Engineer: The target is a DUF4402 domain-containing protein from Meiothermus.

Target sequence: MGLMLAALALAQAGLTPATGGSFRLQVRGLDLGRLPAKPQIRVTGDAFKDSARVSLHFFADPNSNPPPYAPRILSVDLKGPLKQGQTYRIGDPLNSQVRGTLSYVDDRNPNNRKSWGGSGNVTITTLTPTSLTLQGNSIQMKSPKHGSFVLSFVFKVDRLRR

Starting minibinder: MSLEFLASRTKRWKDDDGRTVIYTRTLYRRNPADAPDGFPYVEEIRFVDEDDPRDDHRPPYYVTRKQLERYLSLYDKELLREFRKAVQ

Computed backbone of the complex, before any changes:
């Protein structure tokens, strides 16, 4: 019963990868190493109503040996009415003015999971039935154990599907 | 749009700080009509971190059989065995 419901929930969430898109990252204070030109991009939630999570899944070099335990993930989660041109404050969700979260997680080694949380602003520059573009400038990424870095990005996701 | 459940296992590790990190890895097969992109399988990793439960919700991602078999052979041979049995 629960496994069947979990499978139906994934299908109902419309977990279909975008078939096109691009990204640009500018990072200061952390060496992300080699990133693939085309990470897997996922958009989940109800991107046409009131929530979206956009995640970039950075698989290591396809010929990595050994392969990582899990891909590194950069995720932006936005809540509230989603609207072209709107800016969303990113930070601690306990802050009532925060409308989203940003995280970078490195699970390549399960014995040493690394994560950073972002503070700053993310703007939806494009939102159409088939396209979503997110932009963040100089977002402060912090980890209690692993220091901090600064992130700027543009994520463009084309041909969204439910 | 539908996913077929294949296998799942939960594993625990001690991290470098001595805390327990718990992962559940669940594998699904996609309907072939939904998978023209060349990724016939879905992997979902659920993470339980005693210090920050908000990090336990990872989105699923699409994988090939080759990717799954490579890292399951290193990280969870029992799940690899169950996966192979399920996809026969």
């Amino acid at each position: 019963m629960g496994l069947m419901l979990a499978a139906l929930a994934l299908a109902q969430a419309g977990l279909t990868p975008a078939t096109g898109g691009s990204f640009r990252l500018q990072v200061r204070g952390l060496d992300l190493g080699r990133l693939p030109a085309k990470p897997q991009i996922r958009v989940t939630g109800d991107a046409f109503k009131d929530s979206a999570r956009v995640s970039l899944h950075f698989f290591a070099d396809p010929n990595s040996n050994p392969p990582p335990y899990a891909p590194r993930i950069l995720s932006v989660d936005l809540k509230g009415p989603l609207k072209q041109g709107q800016t969303y404050r990113i930070g601690d969700p306990l802050n009532s003015q925060v409308r989203g979260t940003l995280s970078y997680v490195d699970d390549r080694n399960p014995n040493n999971r690394k994560s950073w949380g972002g503070s700053g602003n993310v703007t939806i520059t494009t939102l159409t039935p088939t396209s979503l573009t997110l932009q963040g400038n100089s977002i402060q990424m912090k980890s209690p154990k692993h220091g901090s870095f600064v992130l700027s990005f543009v994520f463009k996701v084309d041909r969204l599907r439910r | 749009m539908s996913l077929e459940f294949l296998a799942s296992r939960t594993k625990r590790w001690k991290d470098d700080d001595g805390r327990t990190v718990i992962y559940t890895r669940t594998l699904y097969r996609r309907n072939p009509a939904d998978a023209p992109d060349g990724f016939p399988y879905v992997e979902e990793i659920r993470f339980v971190d005693e210090d920050d439960p908000r990090d336990d919700h990872r989105p699923p991602y699409y994988v090939t059989r080759k990717q799954l078999e490579r890292y399951l052979s290193l990280y969870d041979k029992e799940l690899l065995r169950e996966f192979r049995k399920a996809v026969q």

Analyst: Every structure and outcome here comes from a computational prediction, with no laboratory measurement behind it.

Engineer: Binder Y28, on strand 2, only grazes target A6. Suppose someone swaps in Y28Q. Would that be an upgrade for predicted binding?

Analyst: No, more of a wash. The pose shifts, and glutamine grazes target Q12 instead. Neither side chain seems to contribute much, and the start remains the running best.

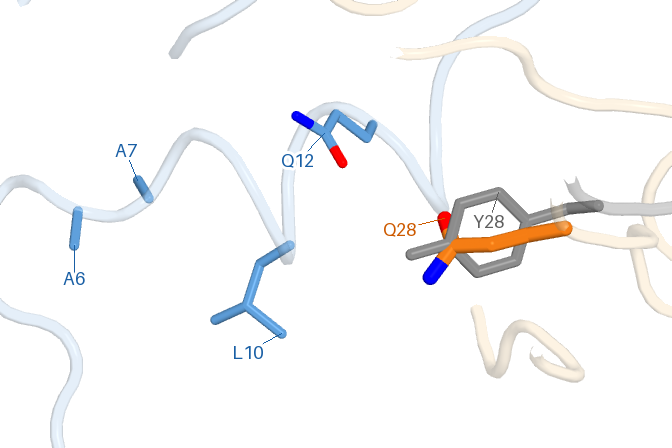
Y28Q is shown near target A6, A7, L10 and Q12, with the old side chain gray, the new one orange and target residues blue. In every panel, a dashed line is a polar contact in that particular model; the text follows the consensus of the predictions, so the two can differ.

Engineer: Binder L74, on helix 1, rests against target P67. Tell me whether the L74Y variant gains or loses predicted affinity.

Analyst: It gains a great deal in the prediction and becomes the running best. Tyrosine covers both target P66 and P67, probably because a flat aromatic ring suits proline rings. Elsewhere, binder P59 picks up target R53 and S55, while binder H57 loses its backbone hydrogen bond to R53.

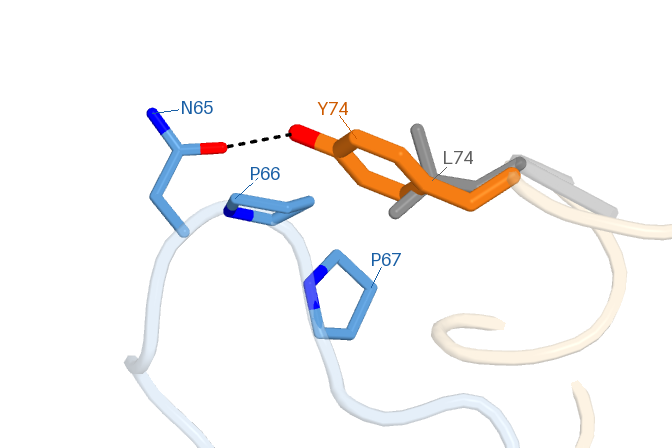
L74Y is shown with target N65, P66 and P67.

Engineer: Binder Y23, on strand 2, lies against target Y69, D107 and P110 and hydrogen-bonds to D107. Binder loop residue F39 skims target Q40. Does Y23V/F39K make this binder stickier?

Analyst: Yes, it is predicted to be stickier, and both replacements carry forward. Valine only brushes target Y69, and lysine skims Q40. Binder W13 leaves target Y69 and hydrogen-bonds to target N111, while binder F47 gains Y69. A smaller residue at 23 may let its neighbors settle, but neither replacement can be credited alone.

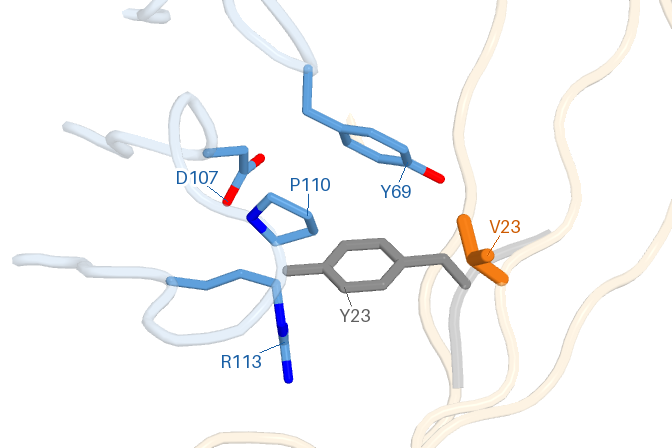
Y23V is shown with target Y69, D107, P110 and R113.

Engineer: Binder R25, on strand 2, lies along target Y69 and hydrogen-bonds to its backbone. Binder R70, on the helix, bonds to the backbone of target P62 and S64 and touches P67. Does R25Y/R70Q bind less well than the running best?

Analyst: Yes, far less well by prediction, with no reliable pose. Losing the arginines' long reach to the target backbone is a plausible cause, though their shares cannot be separated.

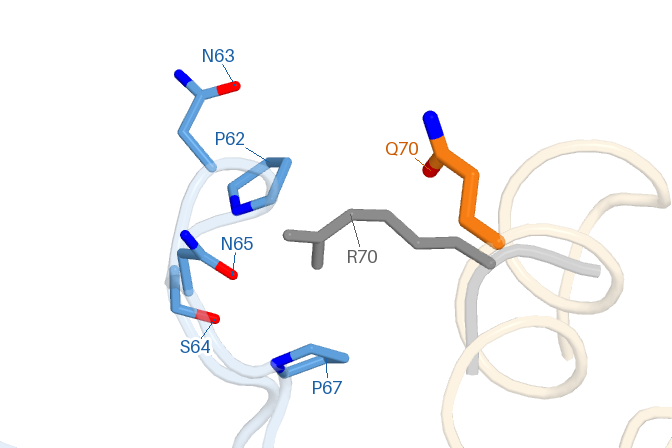
R70Q is overlaid on the earlier design's pose beside target P62, N63, S64, N65 and P67.

Engineer: Binder loop residue R58 touches target I73 and V105 and forms a salt bridge with D107, close to the like charge of R113. Binder Y71, on the helix, contacts target P67. Would R58V/Y71I be an upgrade for binding?

Analyst: No, a large predicted downgrade. Valine keeps only target I73, and isoleucine lightly brushes P67, P68 and Y69. The lost salt bridge is a likely cost, but this pair alone cannot establish that.

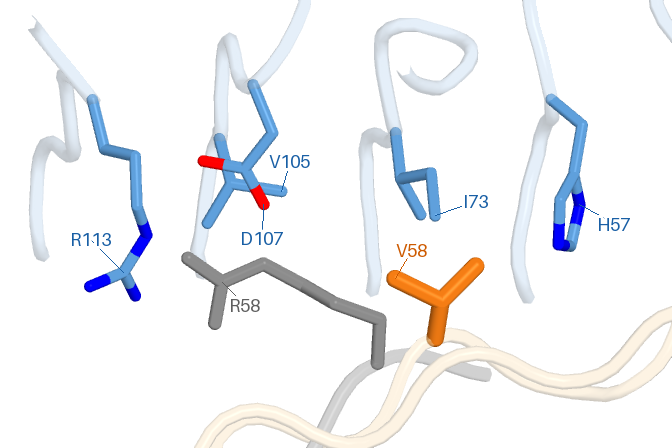
R58V is shown with target H57, I73, V105, D107 and R113.

Engineer: Binder V21, on strand 2, just reaches target R113. Binder F47, on strand 3, sits against target Y69, D107 and R113. Does V21I/F47I gain or lose affinity?

Analyst: It loses a lot of predicted affinity. Binder I21 still scarcely reaches target R113, while binder I47 keeps target D107 and R113 but loses Y69. The broad ring may span this patch better than a branched chain, though V21I could also contribute.

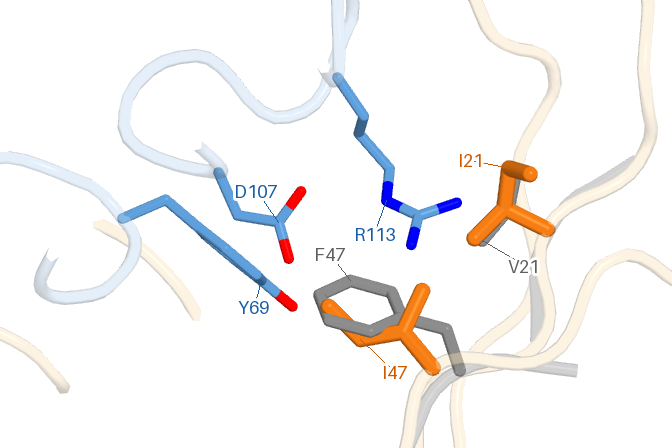
F47I and V21I are shown with target Y69, D107 and R113.

Engineer: Binder loop residue H57 grazes target R53, and binder R70 holds the backbone of target P62 and S64. Does H57F/R70E make the binder stickier?

Analyst: No, it is expected to be much less sticky, and its placement is uncertain. Glutamate cannot donate hydrogen bonds to backbone carbonyls as arginine does, which may explain the loss. The effect of H57F is not isolated.

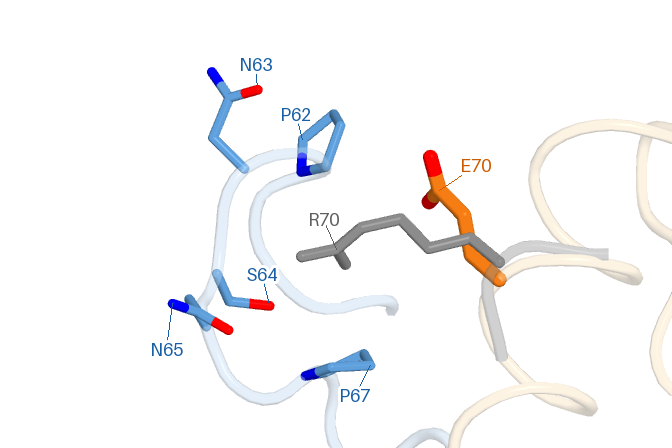
R70E is overlaid on the earlier design's pose beside target P62, N63, S64, N65 and P67.

Engineer: Binder D34, in a loop, makes only glancing contact with target R161. Does D34Q bind less well than the running best?

Analyst: Yes, predicted binding is far weaker, and no dependable pose emerges. A negative charge near the target's terminal arginines may help, but so faint a contact does not explain so large a drop.

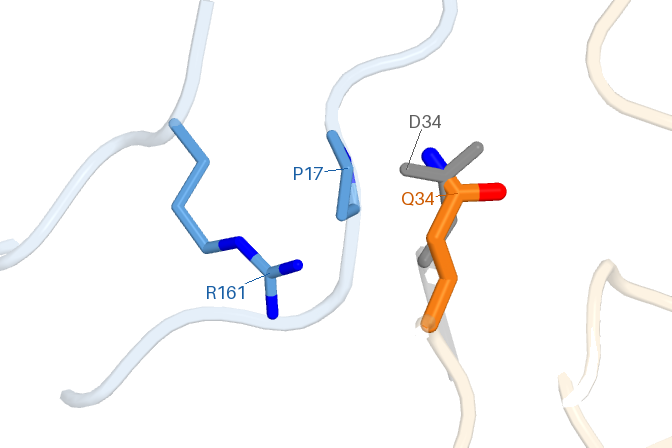
D34Q is overlaid on the earlier design's pose beside target P17 and R161.

Engineer: Binder V63, on strand 4, just brushes target F59. Suppose someone swaps in V63F. Is that an upgrade?

Analyst: No, a steep downgrade in modelled binding, with the binder's position unresolved. There may be too little room for a phenyl ring here.

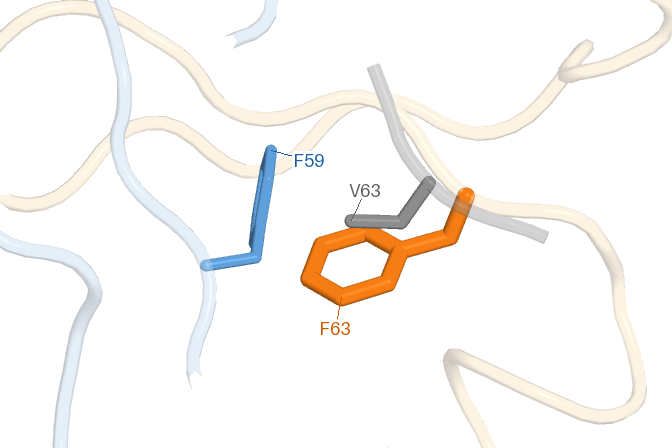
V63F is overlaid on the earlier design's pose beside target F59.

Engineer: In the binder's loops, D17 forms a salt bridge with target K145, and D34 skims target R161. Tell me whether D17A/D34P gains or loses affinity.

Analyst: Computed affinity falls sharply, and there is no trustworthy pose. Two negative charges near basic target residues disappear, and proline may distort its loop. Since D34Q alone also fares badly, this says little about D17 itself.

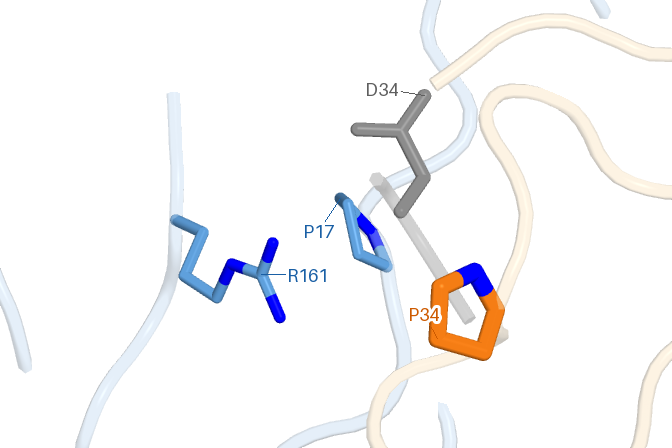
D34P is overlaid on the earlier design's pose beside target P17 and R161.

Engineer: Binder R30, on strand 2, has no lasting contact with the target. Does R30A make the binder stickier?

Analyst: No, about equally sticky in the prediction, so the running best keeps R30. Alanine makes no consistent contact either, suggesting that this side chain matters little to the interface.

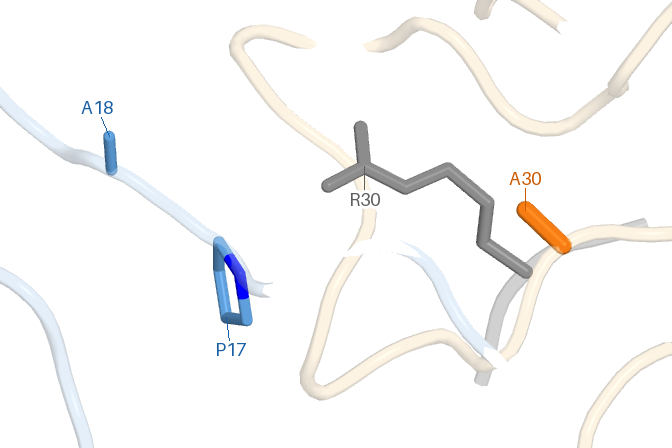
R30A is shown with target P17 and A18.

Engineer: Binder Y62, on strand 4, lies against target Q40 and R42, with a backbone hydrogen bond to Q40 and another hydrogen bond to R42. Does Y62R bind less well than the running best?

Analyst: Yes, far less well as modelled. The pose changes, and arginine meets target L94 instead. Losing the ring and bringing a positive charge toward target R42 probably both hurt.

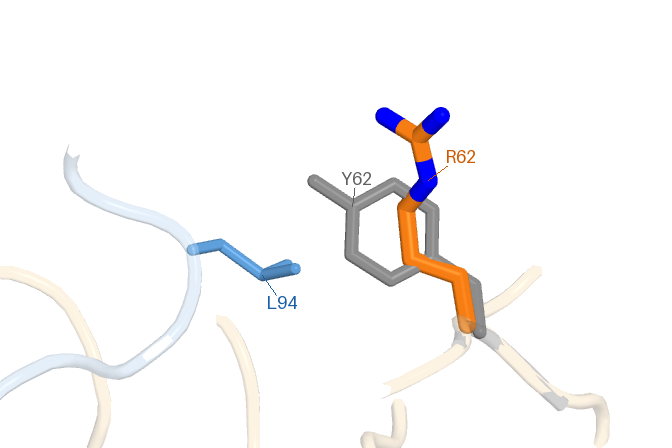
Y62R is shown near target L94, with the old binder overlaid on the new pose.

Engineer: Binder loop residue D16 nestles against target N111, and their backbones share a hydrogen bond. Would D16H be an upgrade for binding?

Analyst: No, a predicted downgrade. Histidine keeps the backbone bond but loses the packing, and binder R19 now sits near the like charge of target K145. Aspartate may fit the loop better and offset the nearby positive charge.

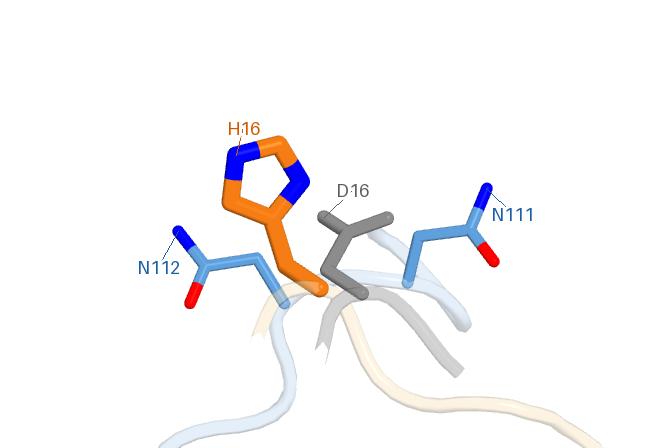
D16H is shown with target N111 and N112.

Engineer: Binder Y74 covers target P66 and P67. Does Y74D gain or lose affinity?

Analyst: It loses heavily in predicted affinity and cannot be placed with confidence. A short, charged side chain is probably a poor partner for nonpolar proline rings.

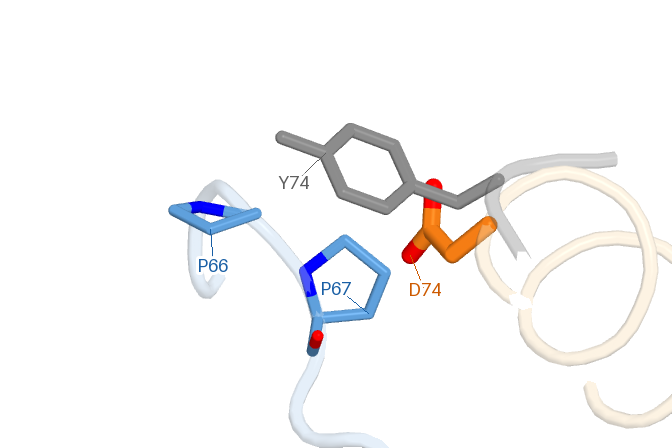
Y74D is overlaid on the earlier design's pose beside target P66 and P67.

Engineer: Binder Y71 leans on target P67. Does Y71I by itself make the binder stickier?

Analyst: Yes, stickier by prediction, and it joins the running best. Isoleucine keeps target P67, and binder D15 gains a salt bridge with target R113. The smaller side chain may let the binder seat better. This also points to R58V as the likely source of the loss in R58V/Y71I.

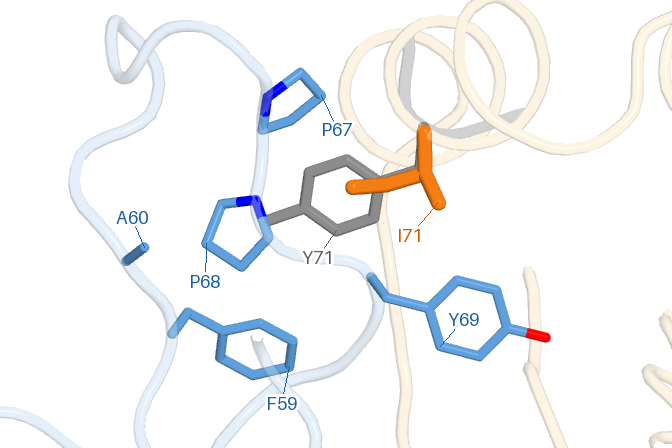
Y71I is shown with target F59, A60, P67, P68 and Y69.

Engineer: Binder W13, on strand 1, rests on target P110 and hydrogen-bonds to its backbone and to N111. Binder Y61, on strand 4, contacts target H57, F59 and P71. Does W13Y/Y61V bind less well than the running best?

Analyst: Yes, it is expected to bind far less well. In a shifted pose, binder Y13 meets target Y69, binder V61 keeps only target F59, and binder D15 and D16 let go of target N111. Shrinking either aromatic residue could be responsible.

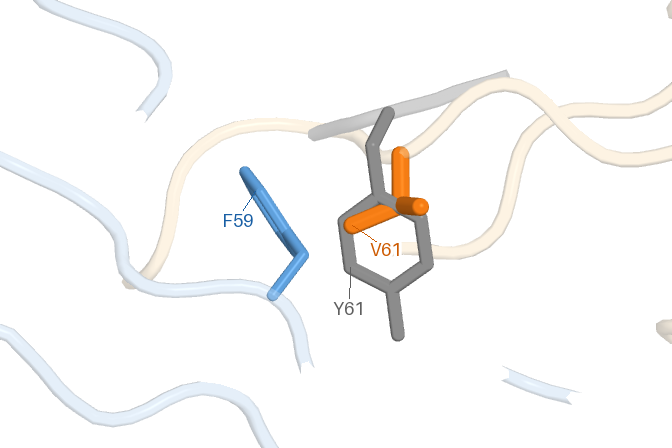
Y61V is shown near target F59, with the old binder overlaid on the new pose.

Engineer: Binder F47 contacts target Y69, D107 and R113. Binder Y74 covers target P66 and P67 and now hydrogen-bonds to N65. Suppose someone swaps in F47Y/Y74Q. Would that be an upgrade?

Analyst: No, a large downgrade in computed binding. The pose moves, and binder Y47 hydrogen-bonds to target D107 but loses Y69. Glutamine still touches both prolines but loses the bond to target N65. Removing the ring at 74 is a plausible cause, though the added hydroxyl at 47 may also matter.

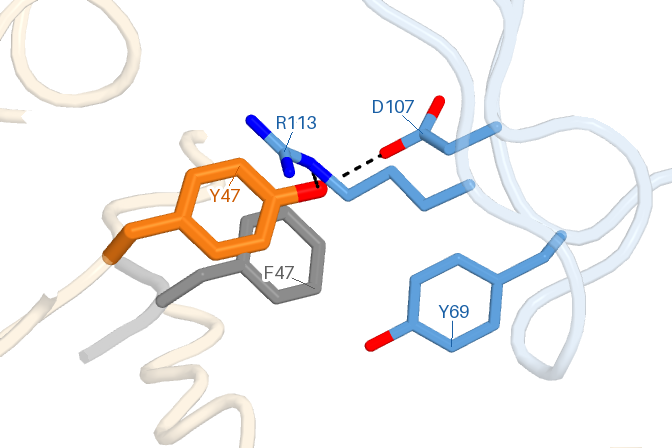
F47Y is shown with target Y69, D107 and R113.

Engineer: Binder Y61 sits among target H57, F59 and P71. Tell me whether Y61N gains or loses affinity.

Analyst: It loses a great deal of predicted affinity. The binder shifts, and asparagine retains only target F59, just as valine does. Spanning this patch seems to take a large ring.

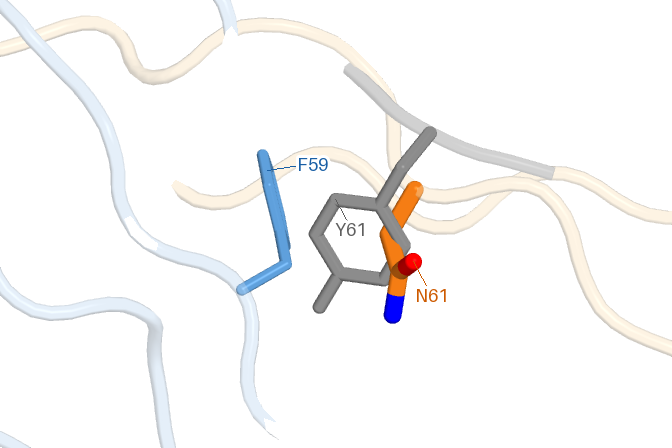
Y61N is shown near target F59, with the old binder overlaid on the new pose.

Engineer: Which design is best overall?

Analyst: The one carrying Y23V/F39K/Y71I/L74Y. It is predicted to bind far better than the start, and its interface is modelled with confidence.

Its sequence: MSLEFLASRTKRWKDDDGRTVIVTRTLYRRNPADAPDGKPYVEEIRFVDEDDPRDDHRPPYYVTRKQLERILSYYDKELLREFRKAVQ

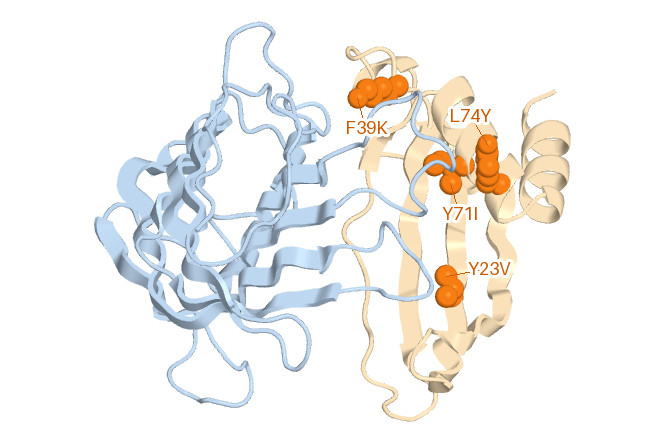
The whole final complex is shown with the target pale blue, the binder pale orange and the side chains that differ from the start as orange spheres.

Engineer: What does this target want from a binder?

Analyst: The predictions favor aromatic and nonpolar cover for the target's proline-rich loop, with binder Y74 over target P66 and P67 and a compact isoleucine at binder position 71. On strand 4, they favor tyrosine at 61 against target H57, F59 and P71, and tyrosine at 62 against target Q40 and R42. Single replacements also support keeping binder V63, D16 and D34, the last of which pairs with target R162 in the final model.

Paired replacements support binder R58 for its salt bridge to target D107. Less directly, they favor binder R25 and R70 as donors to the target backbone, the rings of binder W13 and F47, and a small residue at 23. The predictions argue against shrinking binder position 61, adding bulk at 63, placing arginine at 62 or aspartate at 74, and removing the negative charge at 16 or 34.